# Nanobody substitutions against the bacterial RelE addiction module toxin

RelE target: MKVIWTPQALQDSEAIWEYLVTKNPVAAVKMDELFETAAERLIEFPYMGHAGEISGTLEVFPHENYRLVYEVSGESVWILALVHTSQLWPPVK

Starting nanobody, numbered sequentially: QVQLQESGGGLVQAGGSLRLSCTVSGRLGLSAVLGWFRQAAGKGREFVAAMQWHRSTTYHTDSVKGRFTISKDSAKNTMYLQMNSLKPEDTAVYYCAHLRNPLGVRSPEEYDNWGQGTQVTVSS

Predicted starting complex, target first:
């Protein structure tokens, strides 16, 4: 089982990093570690997430303010998005 | 534990080109940076270029901007440094190195793993 970050999920992680690093570099580093740790746990426990808002996806919360959306396909876990809990998910339209 | 190995160095005439490779093993985190540094005889390690591995941001020192291009091949876990319009002052041992996140990208003391280096010699 391996974890693959989609281009959208990588873009989300970069945006979160850029937002946090200008305010608190320590918090930015910690948040990246939480995202990485959550994704690594999915290698061992791919179905630990709850059913996602989008059919066919699963979700975990690496931090109380961030949703990690993923799917399991074949021998891969696909990280689809990282979403702040104040944002709409799934996106309207 | 990230491990790094450089290759592609050699002797080239001024105005020539070389492409250096840095093959990476181990897991690269979300914010990982891979950098190129160089060390001329009797000098400290000097920043050349870097890239965030999973993201789009790249960095160059002013003296190589426009002449050197950093890139990667994710399938081969390899970073490249394309060096064009080489000058004798580019002569150095070139190293690739790993940094866990993009804080202090230009500072060699922030990097936690280093390759063994590859010699580039530019003759006039």
């Amino acid at each position: 089982m391996k974890v693959i970050w989609t281009p959208q999920a990588l873009q989300d992680s970069e945006a979160i990093w850029e937002y946090l690093v200008t305010k608190n570099p320590v918090a930015a580093v910690k948040m990246d570690e939480l995202f990485e740790t959550a994704a690594e746990r999915l290698i061992e426990f791919p179905y630990m997430g709850h059913a996602g808002e989008i059919s066919g996806t699963l979700e975990v919360f690496p931090h109380e303010n961030y949703r990690l959306v993923y799917e399991v396909s074949g021998e891969s876990v696909w990280i689809l998005a990282l979403v702040h809990t104040s944002q709409l998910w799934p996106p309207v339209k | 534990q990230v491990q790094l190995q450089e290759s592609g160095g050699g002797l080239v005439q001024a105005g020539g080109s070389l492409r250096l490779s840095c093959t990476v093993s181990g897991r690269l985190g979300l914010s990982a940076v891979l950098g190129w540094f160089r060390q001329a005889a009797g000098k400290g390690r000097e920043f050349v270029a870097a890239m965030q591995w999973h993201r789009s941001t790249t960095y160059h020192t002013d003296s190589v901007k426009g002449r050197f291009t950093i890139s990667k091949d994710s399938a081969k876990n390899t970073m490249y440094l394309q060096m064009n319009s080489l000058k004798p002052e580019d002569t150095a041992v070139y190293y690739c190195a790993h940094l866990r996140n993009p804080l202090g990208v230009r500072s060699p003391e922030e990097y936690d793993n280093w390759g063994q280096g590859t010699q580039v010699t530019v003759s006039s």

All structures and binding changes here were predicted by computer, not measured experimentally.

## Trial 1: p.Arg27Phe/p.Ser31Asn

In the nanobody's CDR1, Arg27 formed a salt bridge with target Glu40, and Ser31 hydrogen-bonded to target Asp32. Predicted binding was essentially unchanged, so the parent sequence stayed. Phe27 lay against target Trp5 and Glu36, while Asn31 kept the hydrogen bond and reached target Trp17. New packing may have offset the lost bridge.

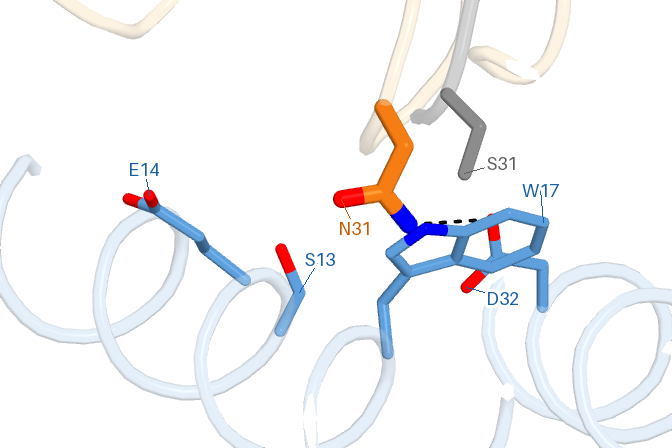
Close-up of p.Ser31Asn (old side chain gray, new orange) with target Ser13, Glu14, Trp17 and Asp32 (blue). In every panel, a dashed line is a polar contact in that particular model; a bond that most other predictions lack is treated as absent in the text.

## Trial 2: p.Ser56Thr/p.Arg100Glu

Ser56 in CDR2 only grazed target Glu14, whereas Arg100 in CDR3 paired with target Glu36. The variant scored level with the parent sequence and was not kept. Thr56 hydrogen-bonded to Glu14, and Glu100 made no lasting contact. Tolerance of a charge reversal suggested that Arg100's bridge was dispensable.

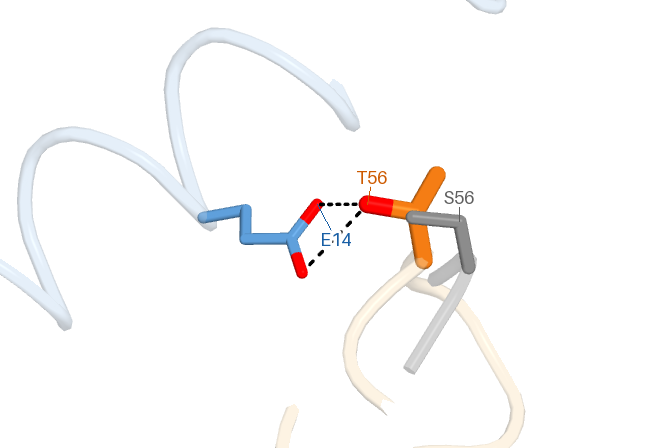
p.Ser56Thr beside target Glu14.

## Trial 3: p.Gln52Phe/p.His54Gly

Both positions were in CDR2, where Gln52 had no consistent contact and His54 rested against target Leu10. Computed binding went down sharply. Phe52 reached target Trp17, but Gly54 left Leu10, and the nanobody shifted, losing CDR1 contacts with target Trp5, Glu36 and Glu40. Either the added bulk or glycine's flexibility could have been responsible.

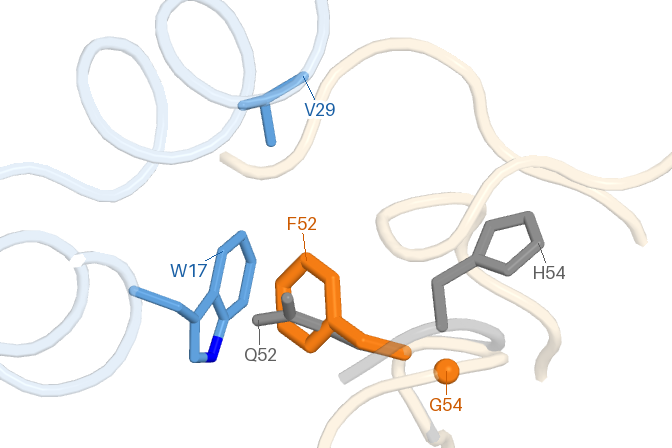
p.Gln52Phe/p.His54Gly with target Trp17 and Val29, the old binder overlaid on the new pose.

## Trial 4: p.Pro102Leu

Pro102 in CDR3 sat against target Trp17. The predicted effect was strongly negative, and the nanobody could no longer be placed reliably. Leucine is also hydrophobic, so proline's compact shape or its restraint of the backbone probably mattered.

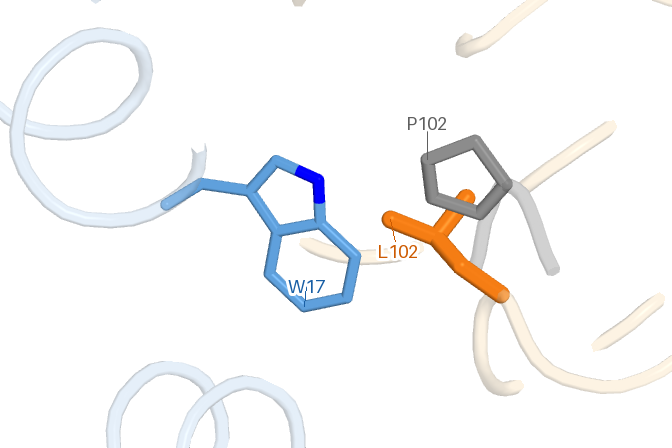
p.Pro102Leu beside target Trp17.

## Trial 5: p.Thr57Val/p.Arg100Ser

Thr57 in CDR2 hydrogen-bonded to target Glu14, and Arg100 bridged to target Glu36. Predicted binding was weaker, with neither new residue holding a contact. Valine resembles threonine but lacks its hydroxyl. Given the earlier tolerance at position 100, that lost hydrogen bond was the likelier cause.

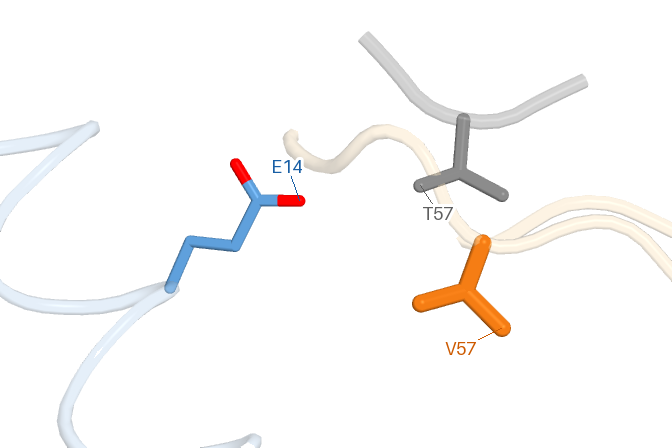
p.Thr57Val beside target Glu14.

## Trial 6: p.Arg100His

This substitution changed only Arg100, the partner of target Glu36. Computed binding hardly moved, and the parent sequence was retained. His100 did not engage the target, more direct evidence that this bridge contributed little, as is common for exposed charge pairs.

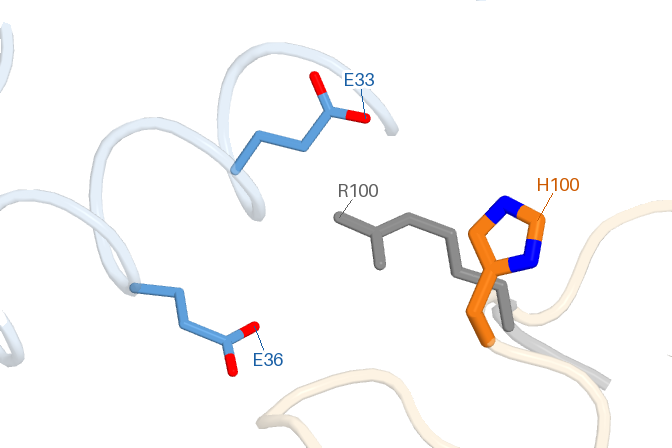
p.Arg100His with target Glu33 and Glu36.

## Trial 7: p.His54Val/p.Leu103Lys

His54 touched target Leu10, and Leu103 in CDR3 leaned on target Trp17. The variant scored far below the parent sequence and had no dependable binding mode. Lysine may have been a poor match for a hydrophobic patch, although valine could also have contributed.

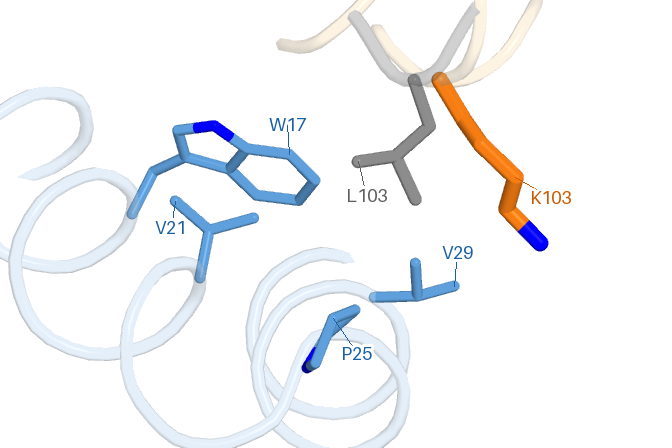
p.Leu103Lys overlaid on the earlier pose, with target Trp17, Val21, Pro25 and Val29.

## Trial 8: p.Leu103Ser

Here Leu103, next to target Trp17, was replaced alone. Predicted binding was greatly reduced, and the placement was again uncertain. A small polar side chain presumably could not cover the nonpolar surface that leucine had buried.

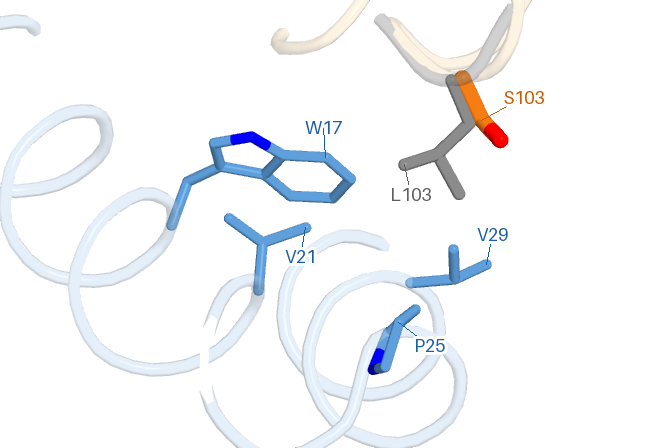
p.Leu103Ser overlaid on the earlier pose, with target Trp17, Val21, Pro25 and Val29.

## Trial 9: p.Arg27Tyr/p.Leu30Trp

Arg27 bridged to target Glu40. Leu30, also in CDR1, nestled among target Trp5, Ser13, Phe35 and Glu36, with a backbone hydrogen bond to Glu36. Computed binding dropped steeply, leaving no trustworthy arrangement. Since an aromatic residue had been tolerated at position 27, tryptophan overfilling Leu30's pocket seemed more likely.

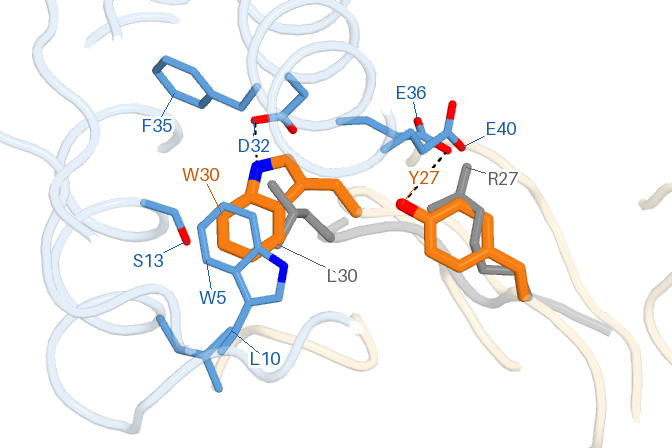
p.Arg27Tyr/p.Leu30Trp with target Trp5, Ser13, Phe35, Glu36 and Glu40.

## Trial 10: p.Leu30Met

Only Leu30, in its pocket by target Trp5 and Phe35, was changed. The predicted effect was negative. Met30 kept those neighbors and reached target Asp32, but lost both the packing and the backbone hydrogen bond with Glu36. The pocket apparently preferred leucine's branched shape.

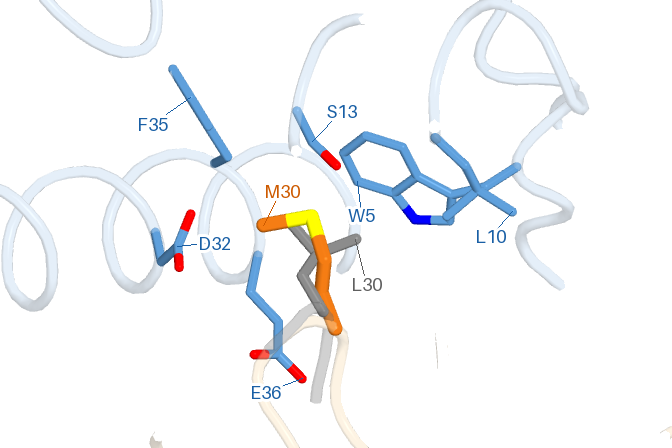
p.Leu30Met among target Trp5, Ser13, Asp32, Phe35 and Glu36.

## Trial 11: p.Ser31Val

Ser31 hydrogen-bonded to target Asp32. With valine there, predicted binding was much weaker. Val31 touched target Trp17 instead, and the nanobody's Arg100 gained a bridge to Asp32. The missing hydrogen bond or an awkward branched side chain could have explained the loss.

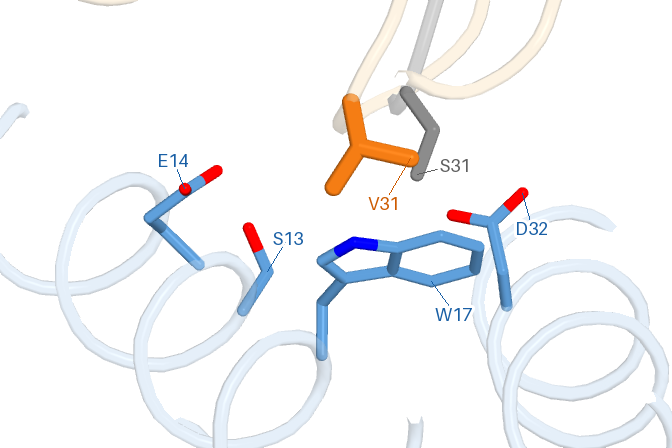
p.Ser31Val with target Ser13, Glu14, Trp17 and Asp32.

## Trial 12: p.Leu30Ser/p.Pro102Arg

Leu30 filled the pocket by target Trp5 and Phe35, while Pro102 lay against target Trp17. The pair scored far below the parent sequence. Ser30 hydrogen-bonded to target Glu36 but lost Ser13 and Phe35, and Arg102 bridged to target Glu14 and Asp32. These polar gains apparently could not replace the original nonpolar fit.

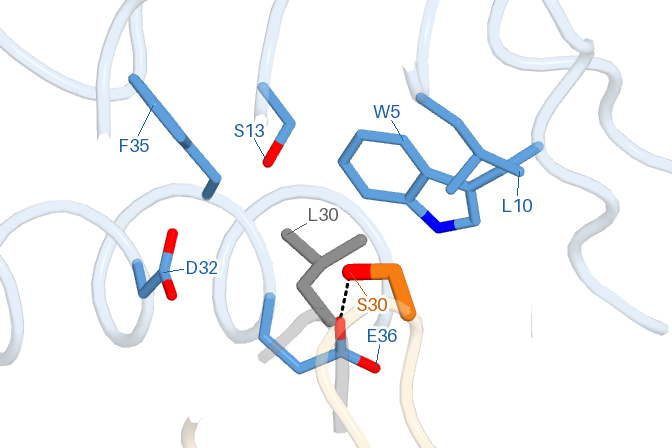
p.Leu30Ser among target Trp5, Ser13, Phe35 and Glu36.

## Trial 13: p.Ser31Ala/p.Gln52Met

Ser31 hydrogen-bonded to target Asp32, and Gln52 had no regular partner. Computed binding went up, making this the new parent sequence. Ala31 sat against Asp32, and Met52 reached target Trp17, whose ring suits a flexible, nonpolar neighbor. Neither substitution was tested alone, but the hydrogen bond was evidently not essential, making valine's shape the likelier earlier problem.

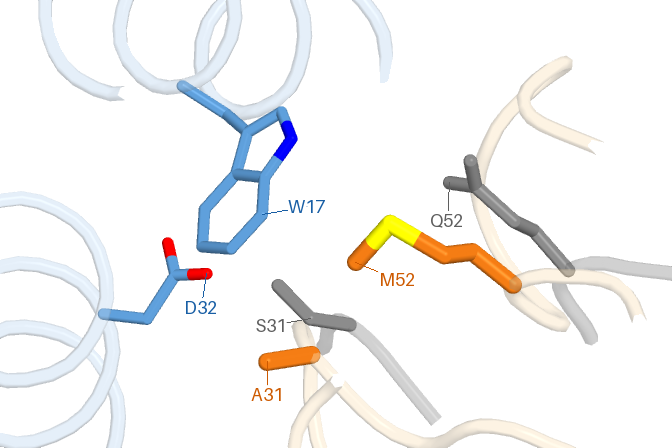
p.Ser31Ala/p.Gln52Met with target Trp17 and Asp32.

## Trial 14: p.Arg55Leu

Arg55 in CDR2 hydrogen-bonded to target Ser13, lay along Glu14 and Trp17, and bridged to Asp32. Predicted binding was severely reduced, and no convincing complex emerged. Leucine, shorter and uncharged, probably left those target acids without a suitable partner.

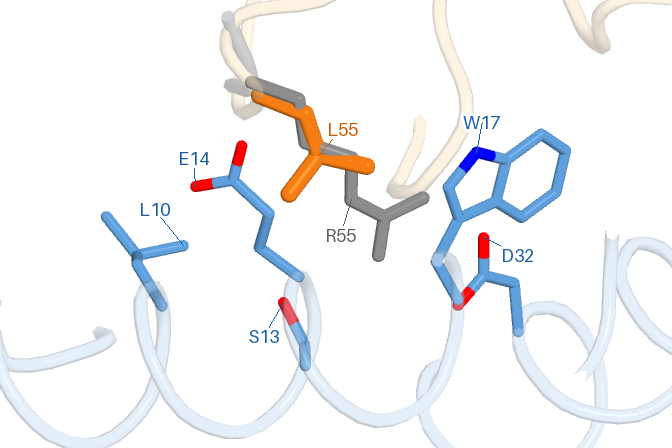
p.Arg55Leu overlaid on the earlier pose, with target Ser13, Glu14, Trp17 and Asp32.

## Trial 15: p.Arg55Lys

The same arginine, contacting target Ser13, Glu14, Trp17 and Asp32, became lysine. Predicted binding was improved, and the substitution joined the parent sequence. Lys55 kept the packing and the Asp32 bridge but lost the Ser13 hydrogen bonds. A long, positive side chain seemed to be the requirement, though the contacts did not explain lysine's advantage.

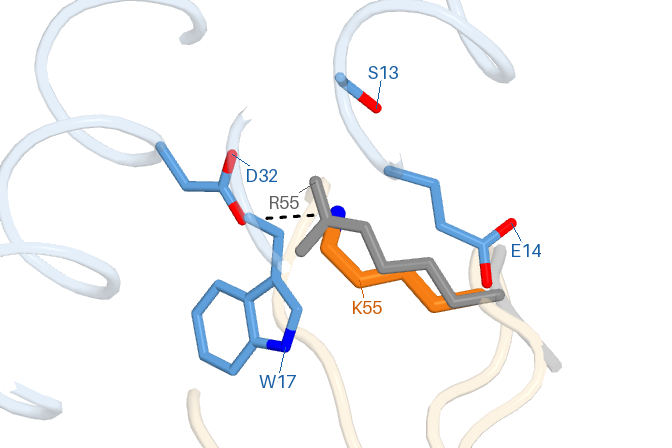
p.Arg55Lys with target Ser13, Glu14, Trp17 and Asp32.

## Trial 16: p.Met52Leu/p.His54Phe

Met52 touched target Trp17, and His54 touched target Leu10. Computed binding went down, so both original residues stayed. Leu52 and Phe54 kept the same partners, leaving the decline unexplained by contacts alone.

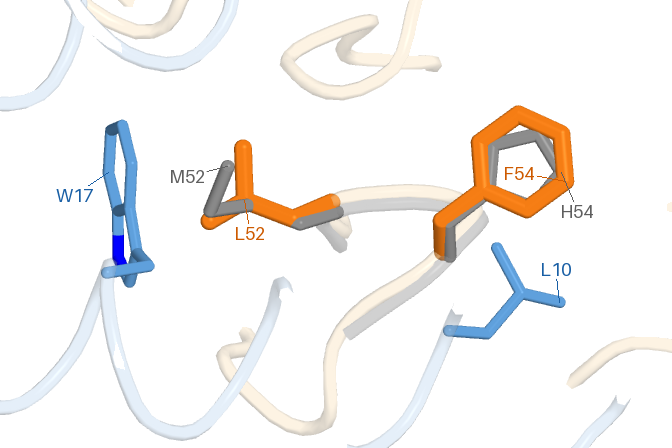
p.Met52Leu/p.His54Phe with target Leu10 and Trp17.

## Trial 17: p.Leu30Pro/p.Arg100Lys

In this parent sequence, Leu30 contacted target Trp5, Asp32 and Phe35, and Arg100 paired with target Glu33. The predicted effect was heavily negative, with no reliable docking position. Position 100 had been permissive, so suspicion fell on proline, which restricts the backbone and would fill less of the pocket.

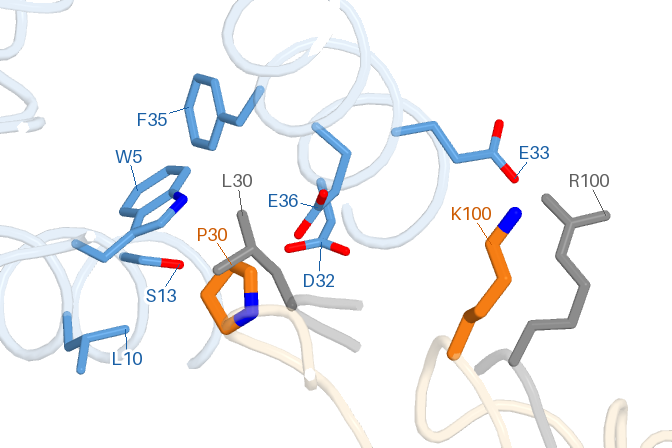
p.Leu30Pro/p.Arg100Lys with target Trp5, Asp32, Glu33, Phe35 and Glu36.

## Trial 18: p.Gly29Arg/p.Leu99Ala

Gly29 in CDR1 merely brushed target Glu36, and Leu99 in CDR3 made no persistent contact. The variant scored above the parent sequence and replaced it. Arg29 bridged to target Glu33 and Glu40 and lay along Glu36, while the nanobody's Leu103 gained target Val26. Matching this acidic patch plausibly helped, although Ala99, still without contacts, may have acted indirectly.

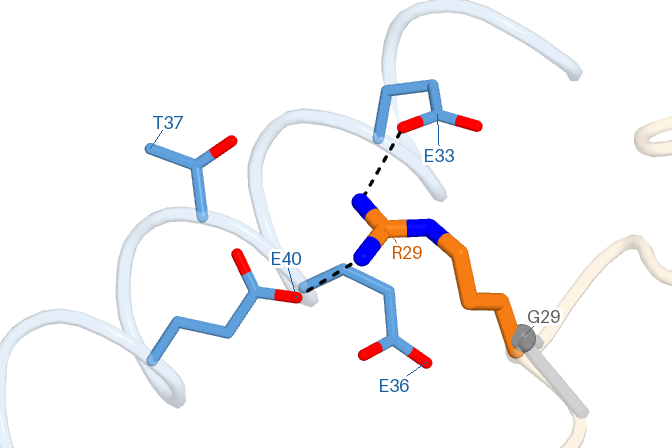
p.Gly29Arg with target Glu33, Glu36, Thr37 and Glu40.

## The resulting design

The best design carried p.Gly29Arg/p.Ser31Ala/p.Gln52Met/p.Arg55Lys/p.Leu99Ala. Its interface was confidently modelled, and its predicted binding was far stronger than that of the starting nanobody.

Final sequence: QVQLQESGGGLVQAGGSLRLSCTVSGRLRLAAVLGWFRQAAGKGREFVAAMMWHKSTTYHTDSVKGRFTISKDSAKNTMYLQMNSLKPEDTAVYYCAHARNPLGVRSPEEYDNWGQGTQVTVSS

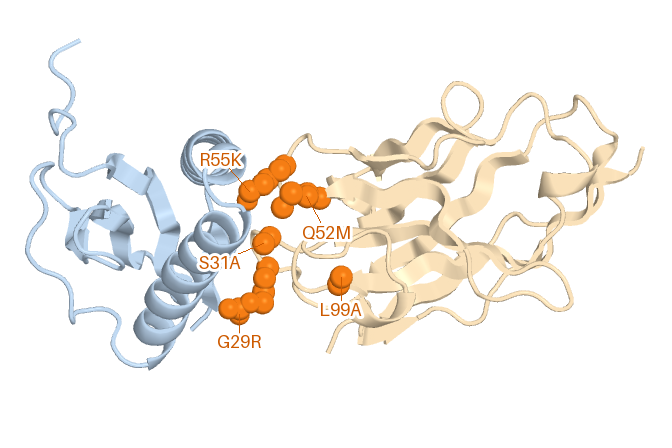
The final complex, with the target pale blue, the nanobody pale orange and substituted side chains as orange spheres.

## What this target wants from a binder

The predictions favored closely fitted hydrophobic contacts on a largely helical, acidic face. Nanobody Leu30 suited the pocket by target Trp5 and Phe35, and Pro102 and Met52 met target Trp17. Leu103 finished against target Pro25, Val26 and Val29. Every variant that replaced His54, beside target Leu10, scored lower, though always with another substitution present.

Positive charge was favored at particular sites: Lys55 facing target Asp32, and probably Arg29 facing target Glu33 and Glu40. A hydroxyl near target Glu14 also seemed useful, supplied by Thr57 initially and Ser56 in the final model. Positions 27 and 100 appeared more forgiving.

The predictions argued against replacing Leu30 or Pro102, making position 103 polar, putting valine rather than alanine at position 31, or losing the long, positive side chain at position 55.